# Nanobody mutants against a Cytophagales acyl carrier protein

Target, acyl carrier protein from Cytophagales: MNVISTYKRIITVFQQYGIKTTGIKKFATFYNDLKMDPVFVMGLIFELELVAKRELVDDQIAMVDSPAQLVTLLINARSENNMLL

Starting nanobody, numbered sequentially along the chain: EVQLVESGGGLVQPGGSLRLSCAASGFTISDYFVGWFRQAPGQEREFVALIGSSDGRTDYSDSARGRFTISRDNAKNTVYLQMNSLKPEDTGVYFCAARADPGIAGGGTRVYWGQGTQVTVSS

Predicted starting complex, target first:
């Protein structure tokens, strides 16, 4: 249930940005194929981090390319620590 | 010391307006993506608006688009959220957050959060 609920919320965020995540379209690149401005990509990342309760670091954010890759990076991201400065 | 301090919250009637401020110290706000987020009682924190680093492009949630405007004053090192046509469902604690532009040296940068400012929309 919690895993399914989180996945559905992730899909909803992609839909809010007009991004399709099914089939080959999940590999469409944000900057080149979808022509997204960096602010929208960063907004997407922020929202997905909140939904997934994960935080990407700068190296991972620099690697963001496509919906499929972004989901993979979120799976590998560390959980937010409430003791962080 | 890195710090974000929100202000400008308060009680307002439906249809009213408020301007929130997010004042930054310890870093140059124009080098960061800065956003506003909100949390209603019993709900998870949600995205409201984001302003890009040096170019100032903006992104809004569906609920904010058309009613809220995010802006930046670099001389004051401050980001604003102008909220118009306020509704009771806009009630919550509003937080600002900042994340460095990925192109800035230093790597491993975390998200900085402010303490929040309360907005209450009620008759």
């Amino acid at each position: 249930m919690n895993v399914i609920s989180t996945y559905k919320r992730i899909i909803t965020v992609f839909q809010q940005y007009g991004i399709k995540t099914t089939g080959i379209k999940k590999f469409a690149t944000f900057y080149n194929d979808l022509k997204m401005d960096p602010v929208f990509v960063m907004g997407l990342i922020f929202e997905l981090e909140l939904v997934a309760k994960r935080e990407l670091v700068d190296d991972q954010i620099a690697m963001v390319d496509s919906p499929a890759q972004l989901v993979t990076l979120l799976i590998n991201a560390r959980s937010e620590n409430n003791m962080l400065l | 010391e890195v710090q974000l301090v929100e202000s400008g919250g308060g009680l307002v009637q439906p249809g009213g307006s408020l301007r929130l401020s997010c004042a930054a110290s310890g870093f140059t706000i124009s080098d960061y993506f800065v956003g506003w987020f909100r949390q209603a009682p019993g709900q998870e924190r949600e995205f409201v608006a984001l302003i890009g680093s040096s170019d100032g492009r903006t992104d809004y949630s569906d609920s904010a688009r058309g009613r809220f405007t995010i802006s930046r004053d670099n001389a004051k090192n401050t980001v604003y959220l102008q909220m118009n046509s306020l509704k009771p469902e806009d009630t919550g604690v509003y937080f600002c957050a900042a994340r460095a532009d990925p192109g800035i040296a230093g790597g491993g940068t975390r998200v900085y959060w402010g303490q929040g400012t309360q907005v209450t929309v009620s008759s």

All structures and outcomes were computed, and none was confirmed by experiment.

## G52I/T109S

In the starting nanobody, the first reference, G52 (CDR2) grazed target V39 and T109 (CDR3) grazed target D58. In predicted binding, G52I/T109S was severely impaired. No reliable pose emerged. Isoleucine may have lacked room where glycine had sat, although the two effects could not be separated.

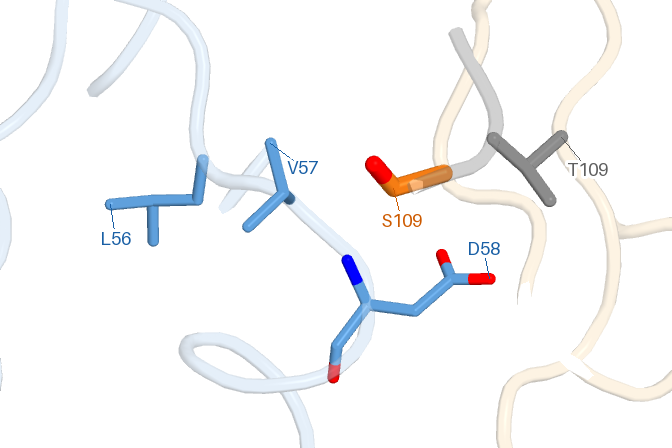
T109S overlaid on the reference pose near target L56, V57 and D58, with the old side chain gray, the new orange and target residues blue. Only one of the repeated predictions is pictured each time, with dashes for its possible hydrogen bonds; the text follows the consensus of the predictions, so the two can differ.

## I29V/G106S

Neither I29 in CDR1 nor G106 in CDR3 touched the target consistently. Relative to the reference, the predicted affinity of I29V/G106S was raised, and this mutant became the reference. The new residues made no steady contact either, leaving the gain unexplained.

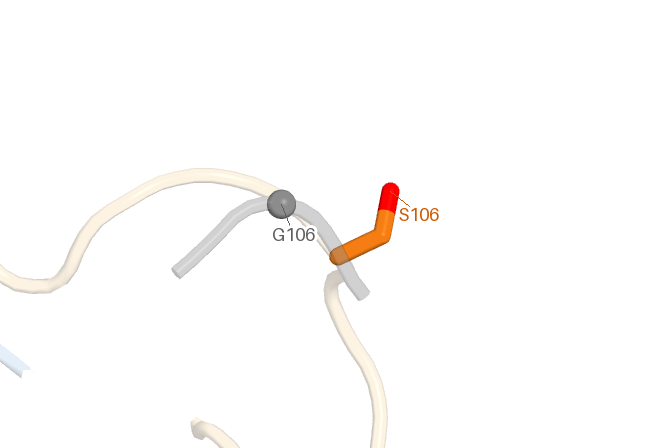
G106S, with the previous binder overlaid on the new pose and no target residue near enough to draw.

## F33K/D59L

F33 in CDR1 rested against target P38, V39 and M42, while D59 in CDR2 touched target Y17 and F40, hydrogen-bonding to the tyrosine. F33K/D59L left the modelled hold on the target far looser. The mutant could not be placed with confidence. Either a charge on a nonpolar patch or the removal of a hydrogen-bond acceptor could have been responsible.

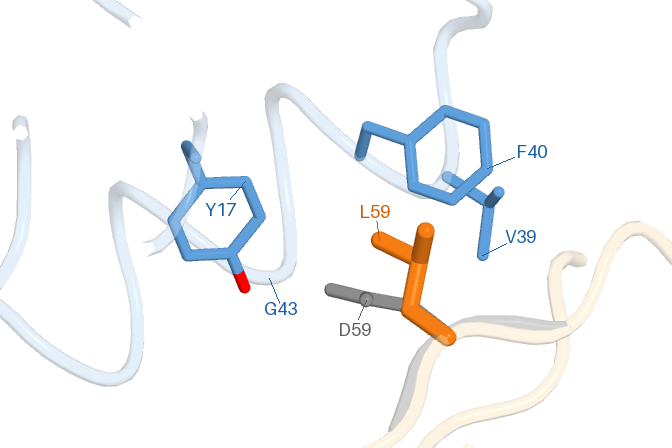
D59L overlaid on the reference pose near target Y17, V39, F40 and G43.

## T109I

Binder T109 touched target I61 and formed backbone and side-chain hydrogen bonds with target D58. It was changed to isoleucine, and a predicted impairment of binding followed. I109 lay against both residues and kept the backbone bond, but the extra packing apparently did not replace the hydroxyl.

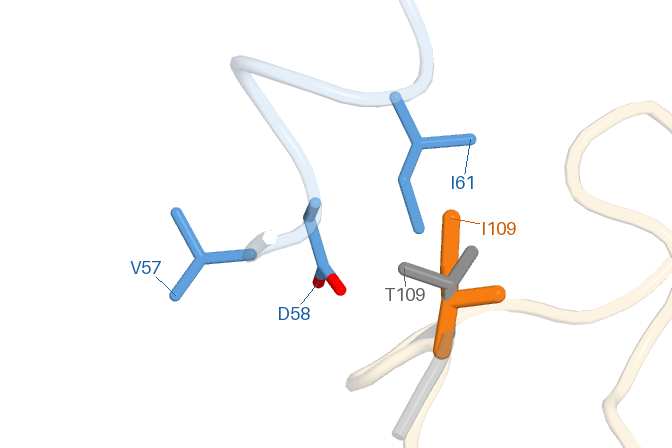
T109I beside target V57, D58 and I61.

## L50I

The binder's L50, in CDR2, sat against target V39, M42 and F46. With L50I in place, predicted binding fell sharply. Isoleucine kept these partners and added target G43, while binder W113 reached target L50 and binder D55 left the like-charged target D37. Binder D59, however, lost both its hydrogen bond and its packing with target Y17. Branching nearer the backbone may have shifted how the surfaces met.

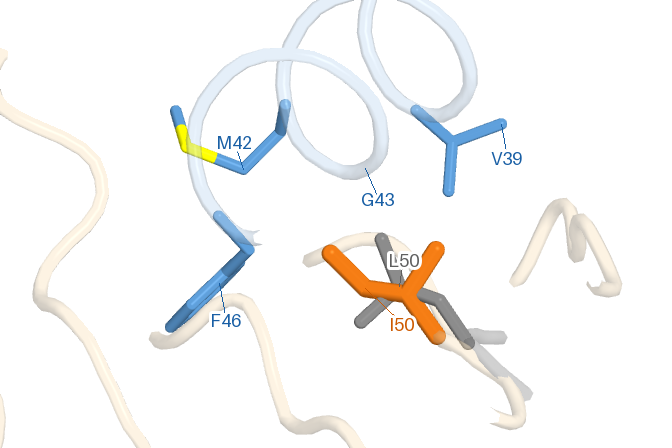
L50I beside target V39, M42, G43 and F46.

## D59Y/P102L

Binder D59 engaged target Y17 and F40, whereas P102 in CDR3 only brushed target I61. Computed binding was greatly impaired in D59Y/P102L. Y59 retained the packing without the hydrogen bond, and L102 settled against I61. Among other shifts, binder E44 lost its salt bridge to target K53, and binder T109 a backbone bond to target D58. The polar losses probably outweighed the added packing, though neither mutation was isolated.

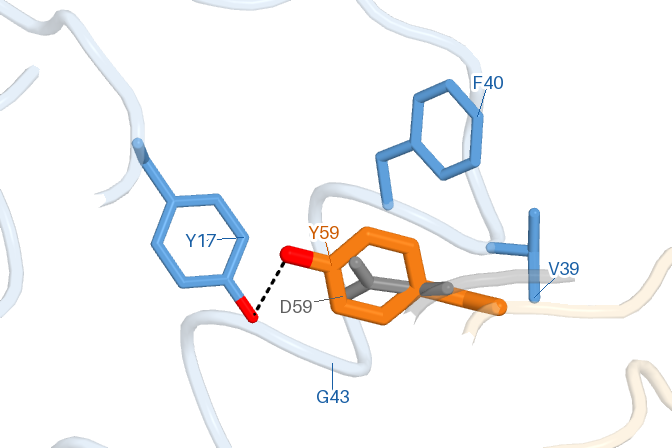
D59Y beside target Y17, V39, F40 and G43.

## R57W/R110K

R57 in CDR2 formed a salt bridge with target D37 and touched target V39, while R110 in CDR3 skimmed target E55 and D58. The expected affinity of R57W/R110K lay far below that of the reference. No dependable pose was obtained. The bulky indole seemed a likelier cause than the conservative change to lysine, but this remained an inference.

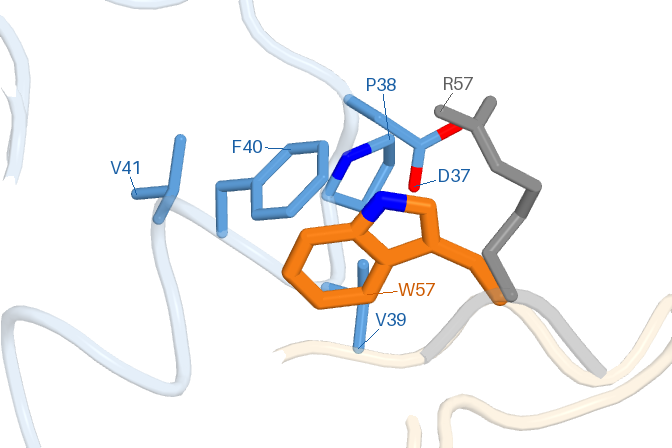
R57W overlaid on the reference pose near target D37, P38, V39, F40 and V41.

## F33S/G108D

Binder F33 covered target P38, V39 and M42, and G108 in CDR3 lay at the edge of target D58. F33S/G108D left the predicted hold much looser. The model settled on no clear pose. Serine would have uncovered the nonpolar patch, and aspartate might have repelled D58.

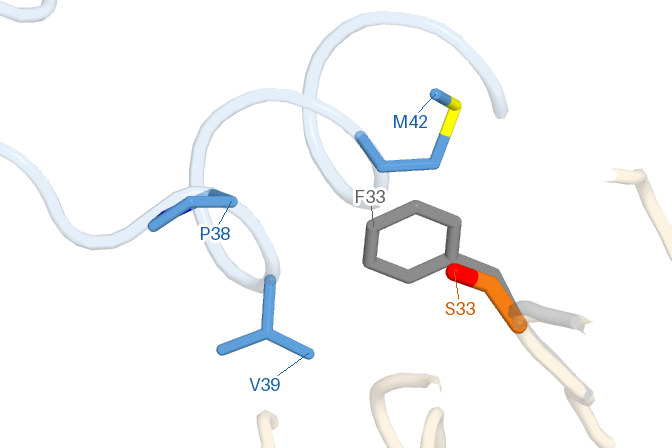
F33S overlaid on the reference pose near target P38, V39 and M42.

## F33I

The binder was changed by F33I alone, replacing the ring that lay on target P38, V39 and M42. A large impairment of computed binding followed, with no trustworthy pose. Because isoleucine is also hydrophobic, the patch appeared to need the reach or flat face of phenylalanine. Losing that ring could also have sufficed in the earlier double mutants at this position.

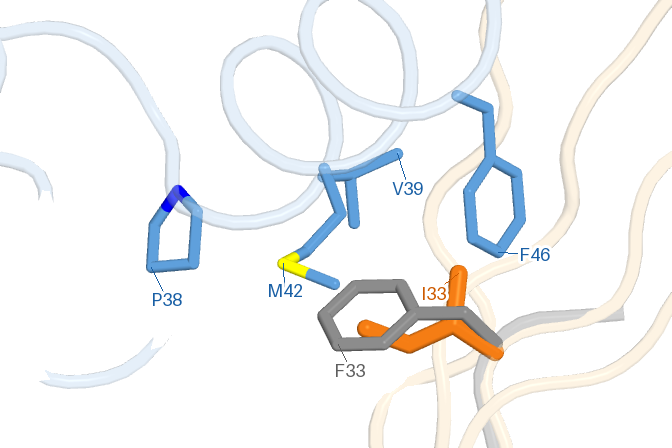
F33I beside target P38, V39, M42 and F46.

## R57N

Binder R57 paired its charge with target D37 and leaned on target V39. With R57N in place, predicted binding rose, and the mutation was carried into the new reference. N57 touched both residues and hydrogen-bonded to D37, while binder D59 gained contact with V39. The salt bridge was thus dispensable, perhaps because a compact side chain let CDR2 sit more snugly.

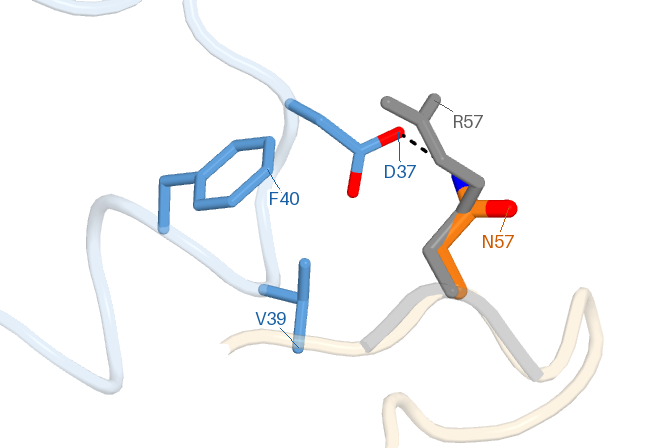
R57N beside target D37, V39 and F40.

## D59F

Binder D59 now touched target Y17, V39 and F40 and still hydrogen-bonded to Y17. In modelled binding, the D59F mutant was strongly impaired. Phenylalanine kept the packing and reached target G43, and binder T109 and W113 gained packing against target D58 and L50, respectively. As with tyrosine at this position, however, the bond to Y17 vanished, suggesting that a small polar acceptor mattered more than added surface.

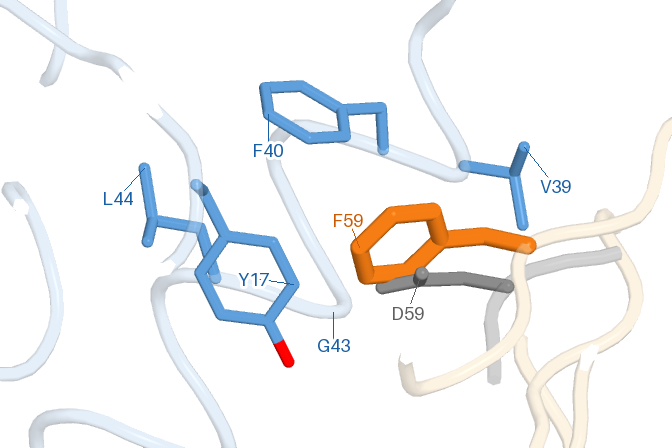
D59F beside target Y17, V39, F40, G43 and L44.

## G52Y

Binder G52 made only glancing contact with target V39. Relative to the reference, G52Y lowered predicted affinity steeply. No credible pose was found. Together with G52I/T109S, this suggested that CDR2 approached the target helix too closely to admit a large side chain here.

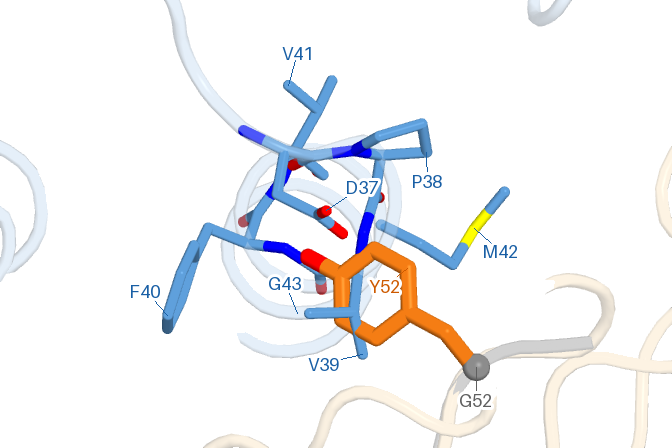
G52Y overlaid on the reference pose near the target stretch from D37 to G43.

## V111A

V111 in CDR3 touched target F46 and E55, with a backbone hydrogen bond to the latter. V111A left the predicted hold tighter, and this mutant became the reference. Alanine kept only F46, but binder R99 gained contact with target I61, binder P102 with target A62, and binder G108 formed a backbone bond to target D58. The smaller residue probably allowed the rest of the loop to settle closer.

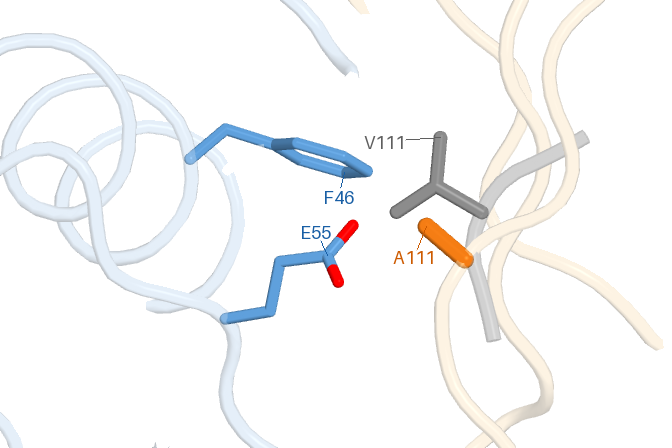
V111A beside target F46 and E55.

## N57L/G107Y

Binder N57 hydrogen-bonded to target D37 and touched target V39, while G107 in CDR3 made a backbone bond to target D58. Changing them by N57L/G107Y had essentially no net effect on computed binding, and the reference was retained. L57 touched only D37, and Y107 preserved the backbone bond. Binder D59 lost V39, and binder T109 its side-chain bond to D58. Unless opposing effects cancelled, neither lost hydrogen bond was essential.

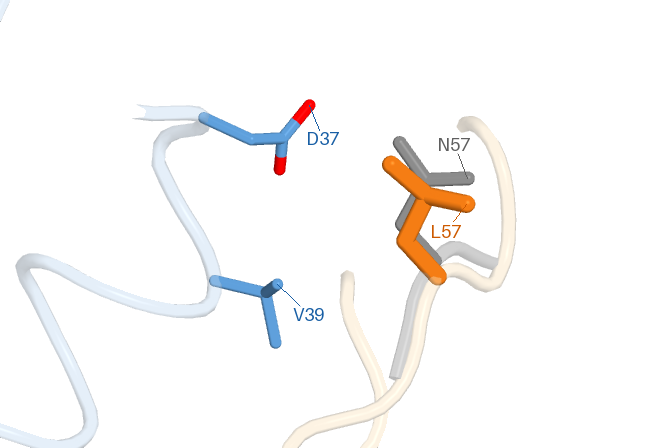
N57L beside target D37 and V39.

## R110Y

Binder R110 now lay along target E55 and V57, forming a salt bridge with E55. With R110Y in place, predicted binding stayed about level, and the mutation was not kept. Tyrosine retained both neighbours and added target L56 and R78. Either this packing offset the lost charge pair, or the pair had contributed little.

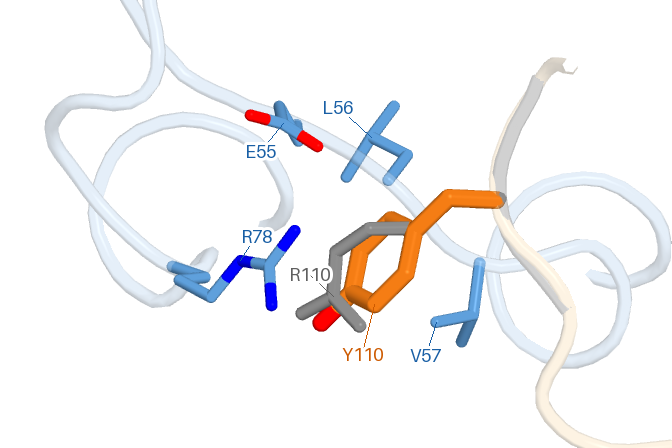
R110Y beside target E55, L56, V57 and R78.

## R110G

R110G removed the binder side chain that had engaged target E55 and V57. Modelled binding was essentially unchanged, and the reference stood. Glycine merely skirted target E55 through D58 and R78, and binder T109 lost a backbone bond to D58. Since arginine, tyrosine and glycine fared alike, this side chain probably added little.

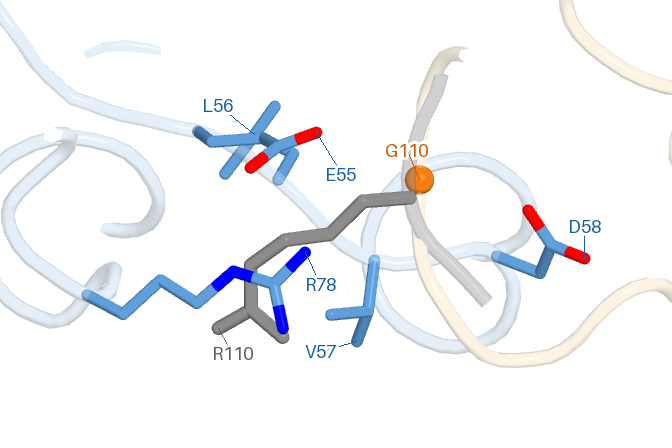
R110G beside target E55, L56, V57, D58 and R78.

## G108D/T109I

Binder G108 made backbone hydrogen bonds to target D58 and D59, and binder T109 bonded to D58 through both backbone and side chain. Relative to the reference, G108D/T109I lowered the expected affinity. D108 brought a like charge near D58, while I109 kept some backbone bonding and lay against target D58 and I61. Binder P102 lost target A62, and binder R110 lost target E55. Repulsion may have contributed, but T109I alone had already been unfavorable in an earlier reference.

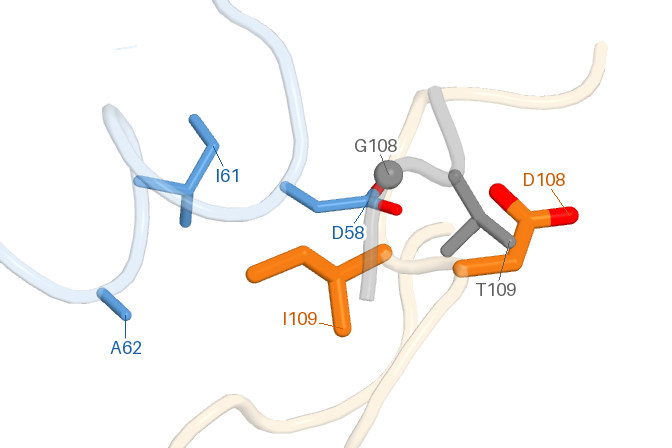
G108D/T109I near target D58, I61 and A62, with the previous binder overlaid on the new pose.

## I29V/R57N/G106S/V111A and the target's preferences

The best design combined I29V/G106S, R57N and V111A. It was predicted to bind far better than the start, with a confidently modelled interface.

Final nanobody: EVQLVESGGGLVQPGGSLRLSCAASGFTVSDYFVGWFRQAPGQEREFVALIGSSDGNTDYSDSARGRFTISRDNAKNTVYLQMNSLKPEDTGVYFCAARADPGIASGGTRAYWGQGTQVTVSS

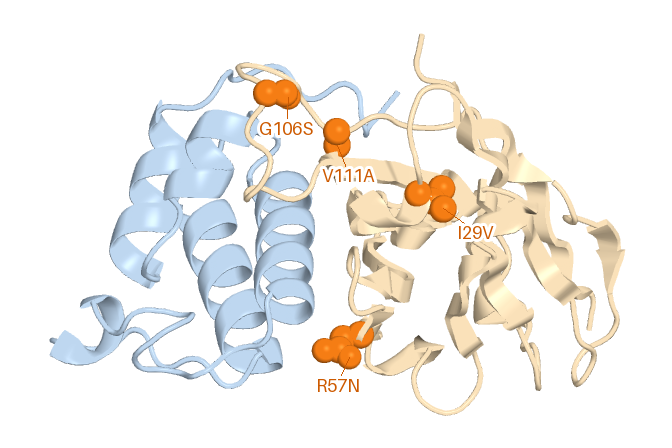
The final complex, with the target pale blue, the binder pale orange and side chains differing from the start as orange spheres.

The predictions favored a closely fitted nonpolar core over target P38, V39, M42 and F46, supplied by binder phenylalanine at 33 and leucine at 50, with glycine at 52. Around it they favored aspartate at 59 facing target Y17, and a residue smaller than arginine at 57 facing target D37. Binder F37 covered target F46 and L50, binder E44 formed salt bridges with target R9 and K53, and binder R99 with target E49, although these positions were never varied.

In CDR3, the predictions favored alanine at 111, threonine at 109 and a backbone from 107 to 109 able to hydrogen-bond with target D58, while position 110 was permissive. They disfavored isoleucine at 33, 50 or 109, bulk at 52, aromatic rings at 59 and, less certainly, tryptophan at 57 or an acid at 108.